# Substitutions in a minibinder against a bacterial cupin type-2 domain-containing protein

Target sequence: MKFENLFAPANTPTTDEVFEKLLSTSHFTLERIISTGQATPPGEWYNQEQDEWVILLSGSAGLLFEAQDTIQVLRPGDYVHIPAHLRHRVEWTDSSQPPVWLALHYKKTSPDN

Starting binder sequence: DEEEEEAEEALAYAFIPVLEYMKEAVAEGKVKSPEDKRVAKMILKAFKKQVPDDPEVNKLADMVDKMIDQQ

Structure prediction before any mutation:
Amino acid sequence: MKFENLFAPANTPTTDEVFEKLLSTSHFTLERIISTGQATPPGEWYNQEQDEWVILLSGSAGLLFEAQDTIQVLRPGDYVHIPAHLRHRVEWTDSSQPPVWLALHYKKTSPDN
Amino acid sequence: DEEEEEAEEALAYAFIPVLEYMKEAVAEGKVKSPEDKRVAKMILKAFKKQVPDDPEVNKLADMVDKMIDQQ
């Protein structure tokens, strides 16, 4: 099984988000995500066991963290660290210029004990 | 601020293999178009801003950046 190419053209799907796992170890997973206007369903929140670092590479999107009243708008080059167990949701994604994300999910190392 | 420092180190640890992956992609000629180069440099800049005091991340990011410019 060959590794995917982060720099290969991202052919935008018309219906569903595409998740491409680029690299994976016991400590982290690196994914490229292509969105097509999807948003987190109303009343639902992501609540993850691992920390996430994510950068937007193209398009735009709005993130909302449960502790905040303001949607954080991301544009290309913007990134955010999302601590494990911090509830968040994607309020909107750009449907006209589909967003491409690079997401890194990782575990805290042994010093966290 | 020991917790903040440990969180930064954990993230830097994860960035290193991503930088090595990007370095290999550049060496293999996979970062060709102006758009590919722009995206690659966007990622490198973000890594350096996230962990600005990590010497290994800074060194690798600068190396990859230089390799991109040499193509």

All structures and binding effects here are computed estimates, untested by experiment.

## Round 1: D36M+A40R+M42V

In the binder's second helix, Asp36 and Ala40 rest on target Phe7, while Met42 meets target Leu57, Pro76 and Gly77. The variant is predicted to bind far less tightly than the starting design, which remains the incumbent. No reliable pose emerges, so the cause is uncertain, although a long, charged arginine may fit poorly beside Phe7.

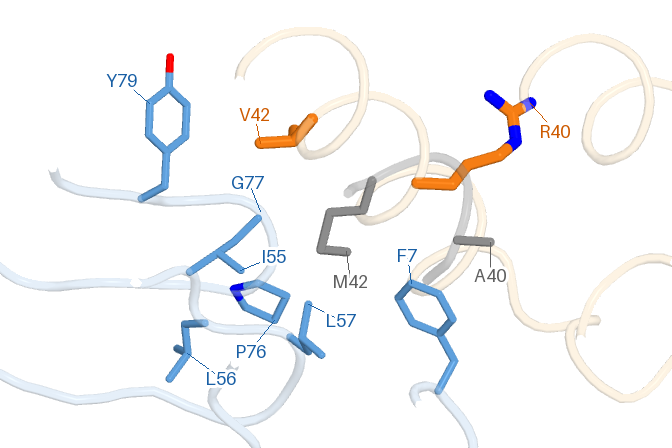
M42V and A40R near target Phe7, Leu57 and Pro76, with old side chains gray, new ones orange and target residues blue. Here and below, any dashes link polar atoms that lie close in one sampled model; the text goes by what most predictions agree on, which may be fewer bonds.

## Round 2: L11V+R38K+I43W

Leu11, in the first helix, lies against target Trp53 and Tyr106. In the second, Arg38 grazes target Leu57, and Ile43 contacts target Leu57 and Leu102. The predicted grip is much looser, and the incumbent stays. The model cannot place this binder confidently, but tryptophan may be too bulky for the space isoleucine fills.

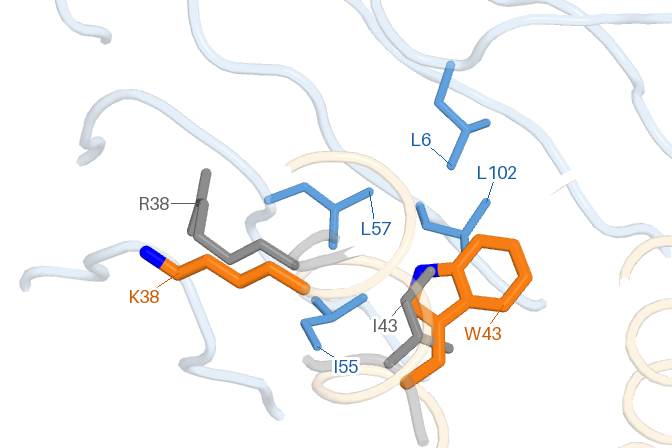
I43W and R38K with target Leu57 and Leu102.

## Round 3: A10L+Y21N

Ala10 brushes target Tyr106 and Thr109. Tyr21 packs against target Leu6 and hydrogen-bonds to the backbone of target Glu4 and Leu6. The modelled variant seems a weaker binder and is dropped. Leu10 reaches target Lys108, but Asn21 touches only target Phe3. Asparagine is probably too short and polar to replace the ring.

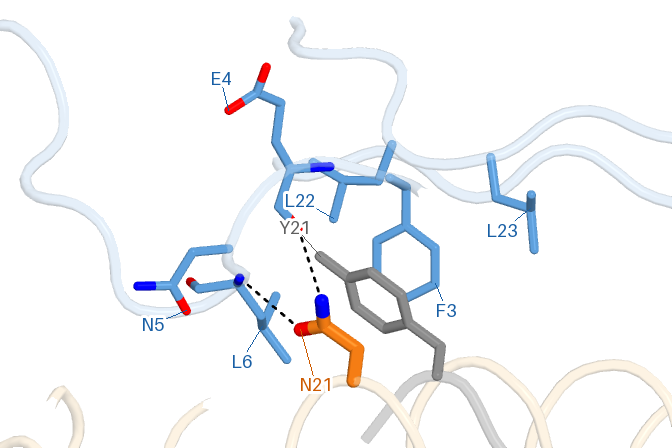
Y21N with target Phe3, Glu4 and Leu6.

## Round 4: F47I

Phe47, in the second helix, leans on target Trp53. The variant's predicted binding is judged better, making it the incumbent. Ile47 only skims Trp53, while binder Ala10 gains contact with target Lys108. A smaller side chain might let the helices settle differently, but the contacts do not clearly explain the gain.

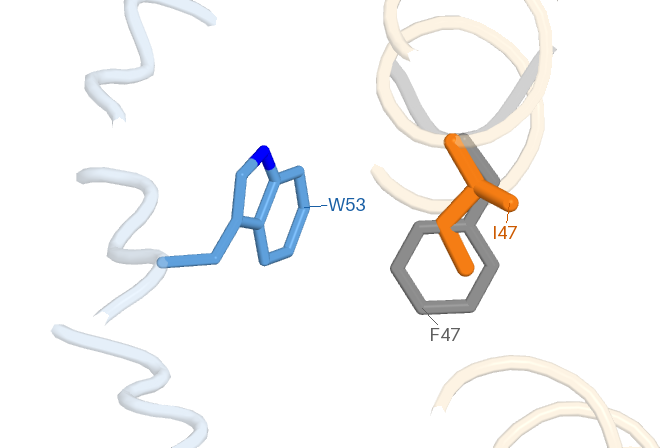
F47I beside target Trp53.

## Round 5: Y13F+D36Y+A46L

Tyr13 has no consistent partner, Asp36 touches target Phe7, and Ala46 sits against target Trp53 and Tyr79. With these substitutions, the complex is expected to be far less stable, so none is kept. No dependable pose is available to explain this, though enlarging residues 36 and 46 could crowd the target's rings.

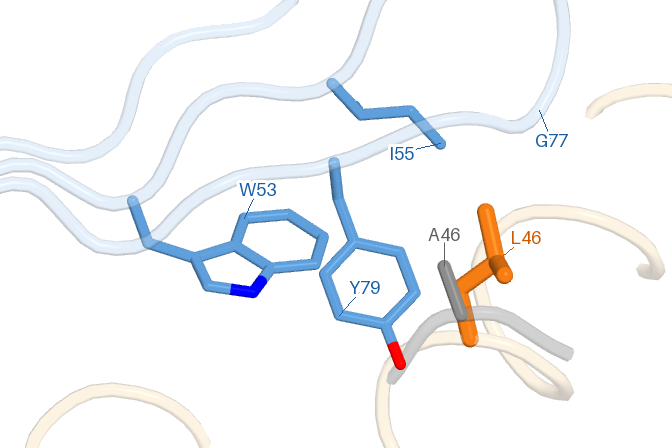
A46L with target Trp53 and Tyr79.

## Round 6: A14L+A40M

Ala14 lies against target Leu104 and Tyr106, and Ala40 against target Phe7. The variant is predicted to bind less tightly than the incumbent and is set aside. Leu14 trades Leu104 for target Phe28, Met40 finds no lasting partner, and binder Tyr21 loses its hold on target Leu6. The added bulk plausibly shifts the binder.

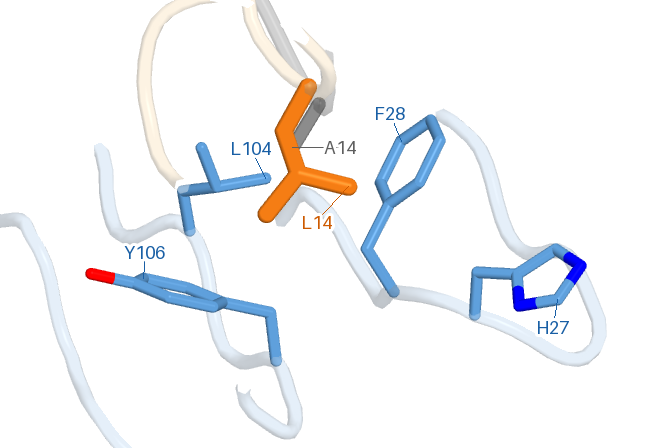
A14L among target Phe28, Leu104 and Tyr106.

## Round 7: D36N+Q50S

Asp36 rests on target Phe7. Gln50, further along the second helix, hydrogen-bonds to target Trp53 and packs against it and target Tyr79. The predicted grip is tighter, and both substitutions carry forward.

Asn36 keeps its packing and adds a hydrogen bond to the Phe7 backbone, while Ser50 retains only the bond to Trp53. Unlike aspartate, asparagine is neutral and can donate a side-chain hydrogen bond. That may suit this loop, although neither change is tested alone.

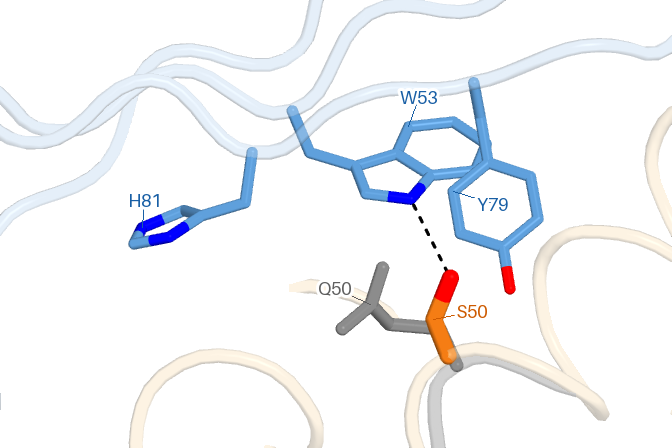
Q50S with target Trp53 and Tyr79.

## Round 8: L11Y+Y21F+A25D

Leu11 contacts target Trp53 and Tyr106, and Ala25 contacts target Phe7. Tyr21 touches target Lys2, Leu6 and Leu23 besides making its backbone hydrogen bonds. The modelled variant seems no different as a binder, so the incumbent holds.

Tyr11 adds target His81, and Asp25 still meets Phe7. Phe21 loses the hydrogen bonds but lies among target Leu6, Leu22, Leu23 and Leu30, suggesting that hydrophobic packing can compensate for the missing hydroxyl.

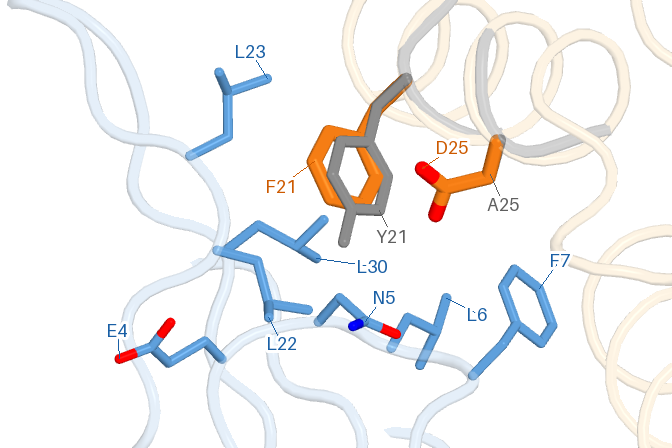
Y21F and A25D with target Leu6, Phe7, Leu23 and Leu30.

## Round 9: E6R+A10S

Early in the first helix, Glu6 grazes target Pro111, and Ala10 contacts target Tyr106 and Lys108. Predicted binding is judged equivalent, and the pair is not adopted. Arg6 packs against Pro111, while Ser10 adds hydrogen bonds to target Thr109. Such bonds may merely replace those made with water.

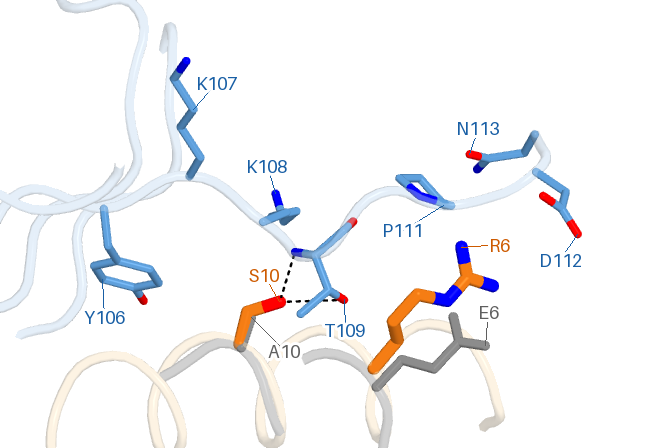
A10S and E6R with target Lys108, Thr109 and Pro111.

## Round 10: A25L

Ala25, late in the first helix, touches target Phe7. With leucine here, the complex is expected to be about as stable, and alanine stays. Leu25 also reaches target Asn5, while binder Lys30 loses that contact. The position apparently has room to spare without rewarding extra bulk.

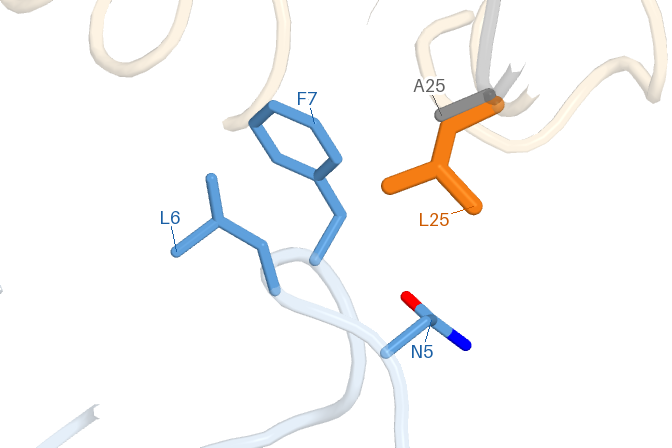
A25L with target Asn5 and Phe7.

## Round 11: A40G

The methyl group of Ala40 meets target Phe7. Taken alone, the substitution is predicted to leave binding about as tight as before, and the incumbent is unchanged. Gly40 hardly reaches the ring, so the methyl contact probably contributes little.

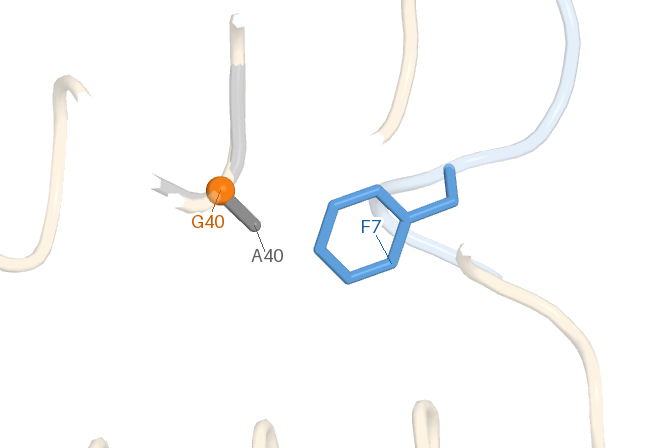
A40G beside target Phe7.

## Round 12: K30Y+I47L

Lys30, in the loop between the helices, touches target Asn5, and Ile47 now rests on target Trp53. The predicted grip is no tighter or looser, so neither change is retained. Tyr30 switches to target Phe7 and Leu47 stays on Trp53, apparently exchanging contacts of similar worth.

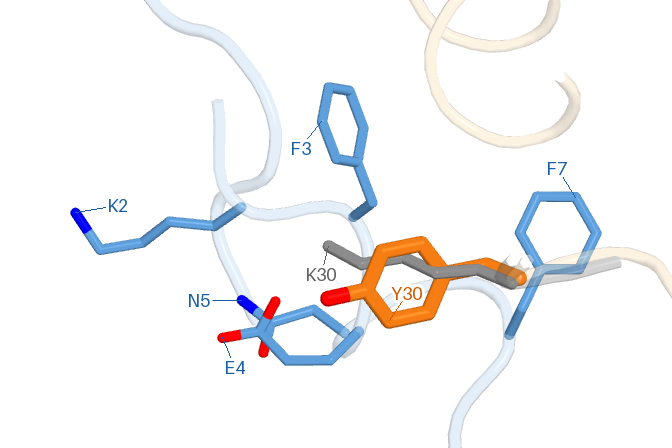
K30Y with target Asn5 and Phe7.

## Round 13: Y21D+E28Y+I43W

Tyr21 holds target Lys2, Glu4, Leu6 and Leu23, Glu28 brushes target Lys2, and Ile43 contacts target Leu57 and Leu102. The modelled variant seems a weaker binder and is discarded.

Asp21 scarcely touches Lys2, Tyr28 finds target Phe3, and Trp43 trades Leu57 for Leu6. Binder Asn36 also loses its hydrogen bond. A short, charged residue probably suits the leucines near position 21 poorly, and tryptophan may disturb the fit.

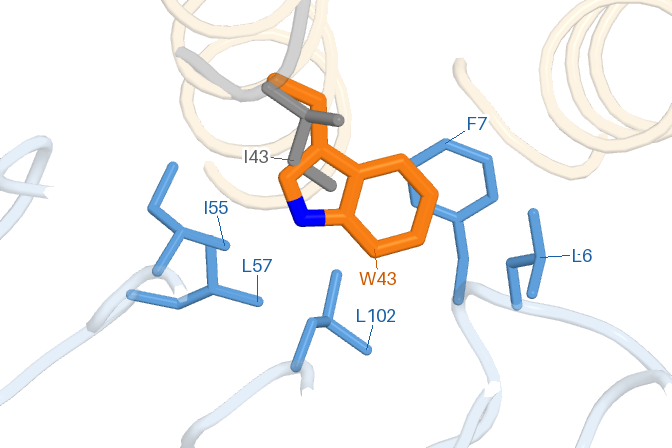
I43W with target Leu6, Leu57 and Leu102.

## Round 14: E6A+M42K+K49A

Glu6 skims target Pro111, Met42 spans target Ile55, Leu57, Pro76 and Gly77, and Lys49 lies on target Tyr79. Predicted binding is judged about equal, leaving the incumbent in place. Ala6 loses contact, Lys42 keeps Pro76 and Gly77, and Ala49 still reaches Tyr79. Lysine's long hydrocarbon stem may partly stand in for methionine.

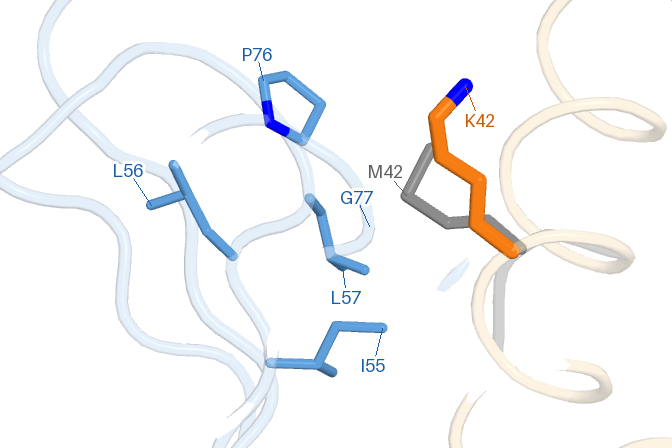
M42K with target Leu57, Pro76 and Gly77.

## Round 15: A7S+A14T+K30Y

Ala7, in the first helix, has no regular partner. Ala14 contacts target Leu104 and Tyr106, and Lys30 touches target Asn5. With these substitutions, the complex is expected to be more stable, and the variant becomes the incumbent.

Ser7 hydrogen-bonds to target Asp51, His81 and Tyr106. Thr14 adds target Phe28 while keeping both earlier partners, and Tyr30 meets target Phe7. Since K30Y brought no predicted gain alongside I47L, serine's polar network and threonine's compact fit are likelier explanations, though neither is isolated.

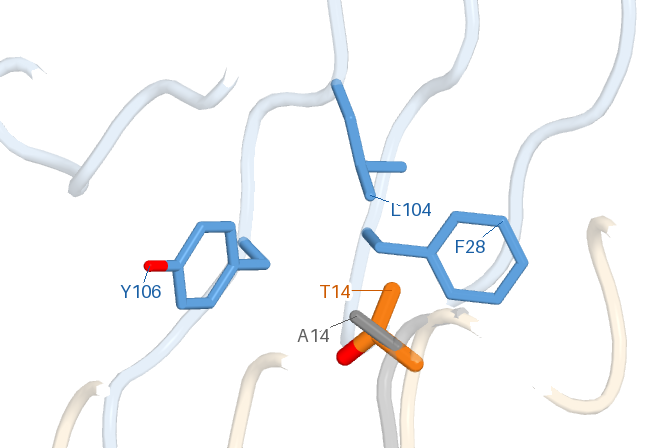
A14T among target Phe28, Leu104 and Tyr106.

## Round 16: E24W

Glu24, in the first helix, makes no persistent target contact. The variant is expected to bind about as tightly as the incumbent and is not kept. Trp24 reaches target Phe3, but binder Tyr21 loses its bond to the target Glu4 backbone, so the effects may cancel.

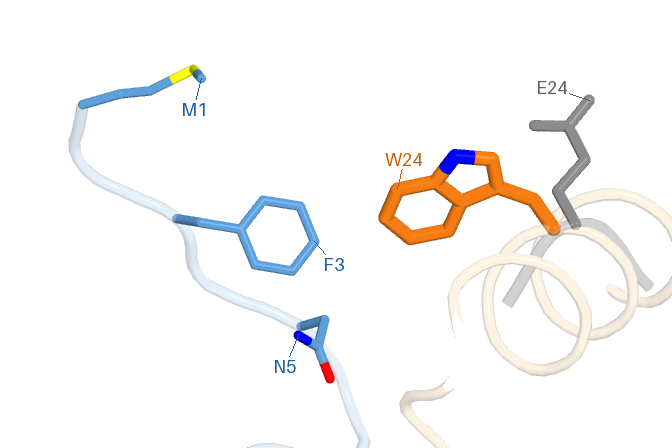
E24W beside target Phe3.

## Round 17: T14M+A25V+A40F

Thr14 sits among target Phe28, Leu104 and Tyr106, while Ala25 and Ala40 flank target Phe7. The predicted grip is far looser, and the incumbent stands.

Met14 gives up Leu104 for target His27, and Val25 and Phe40 meet target Phe3 instead of Phe7. Binder Tyr21 and Val31 also lose contacts with the target's N-terminal loop. As in round 6, enlarging positions 14 and 40 together seems to disrupt the fit.

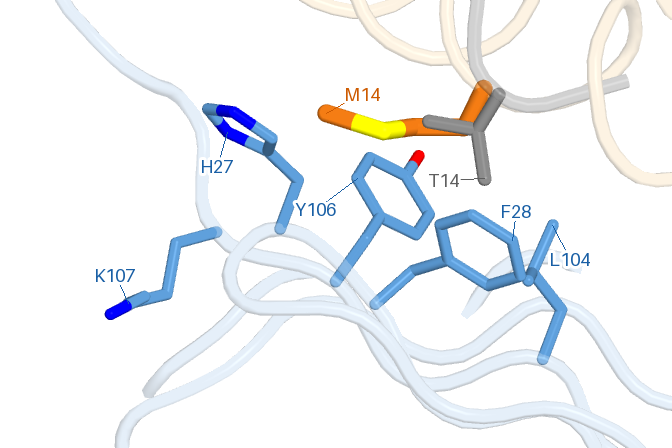
T14M with target His27, Phe28, Leu104 and Tyr106.

## The resulting design

The best design comes from round 15 and carries A7S+A14T+K30Y+D36N+F47I+Q50S. Its modelled interface is confident, and its predicted binding is far better than the starting design's.

Final binder sequence: DEEEEESEEALAYTFIPVLEYMKEAVAEGYVKSPENKRVAKMILKAIKKSVPDDPEVNKLADMVDKMIDQQ

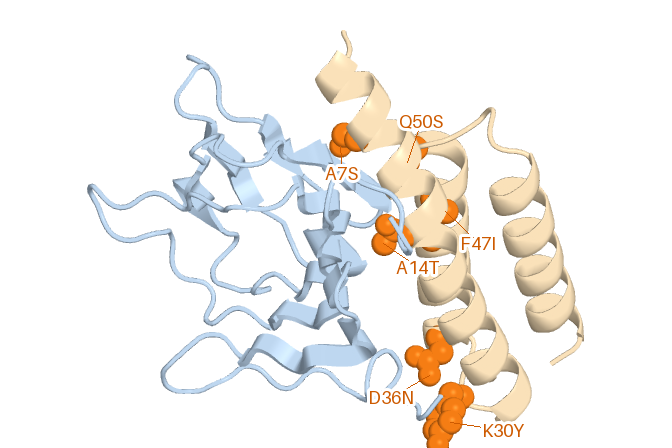
The whole final complex, with the target pale blue, the binder pale orange and side chains that differ from the start as orange spheres.

## What the predictions favor

The predictions favor a hydrophobic face against the target's strands. Binder Leu11, Phe15, Val18, Ile43 and Ala46 cover target Leu30, Trp53, Leu57, Tyr79, Leu102, Leu104 and Tyr106. Binder position 47 favors an aliphatic residue over phenylalanine, position 14 a compact one such as threonine, and position 21 an aromatic ring against the target's leucines.

Small, neutral hydrogen-bonding residues appear in the improved designs: binder Ser7 meets target Asp51, His81 and Tyr106, Asn36 the target Phe7 backbone, and Ser50 target Trp53. Binder positions 25, 30, 31 and 40 also surround target Phe7, with 40 best kept small.

The models argue against large residues at binder positions 14 and 40, tryptophan at 43, and short polar residues at 21, although each warning rests on combined substitutions. Extra contacts from positions 6, 10, 24 and 25 bring no predicted gain.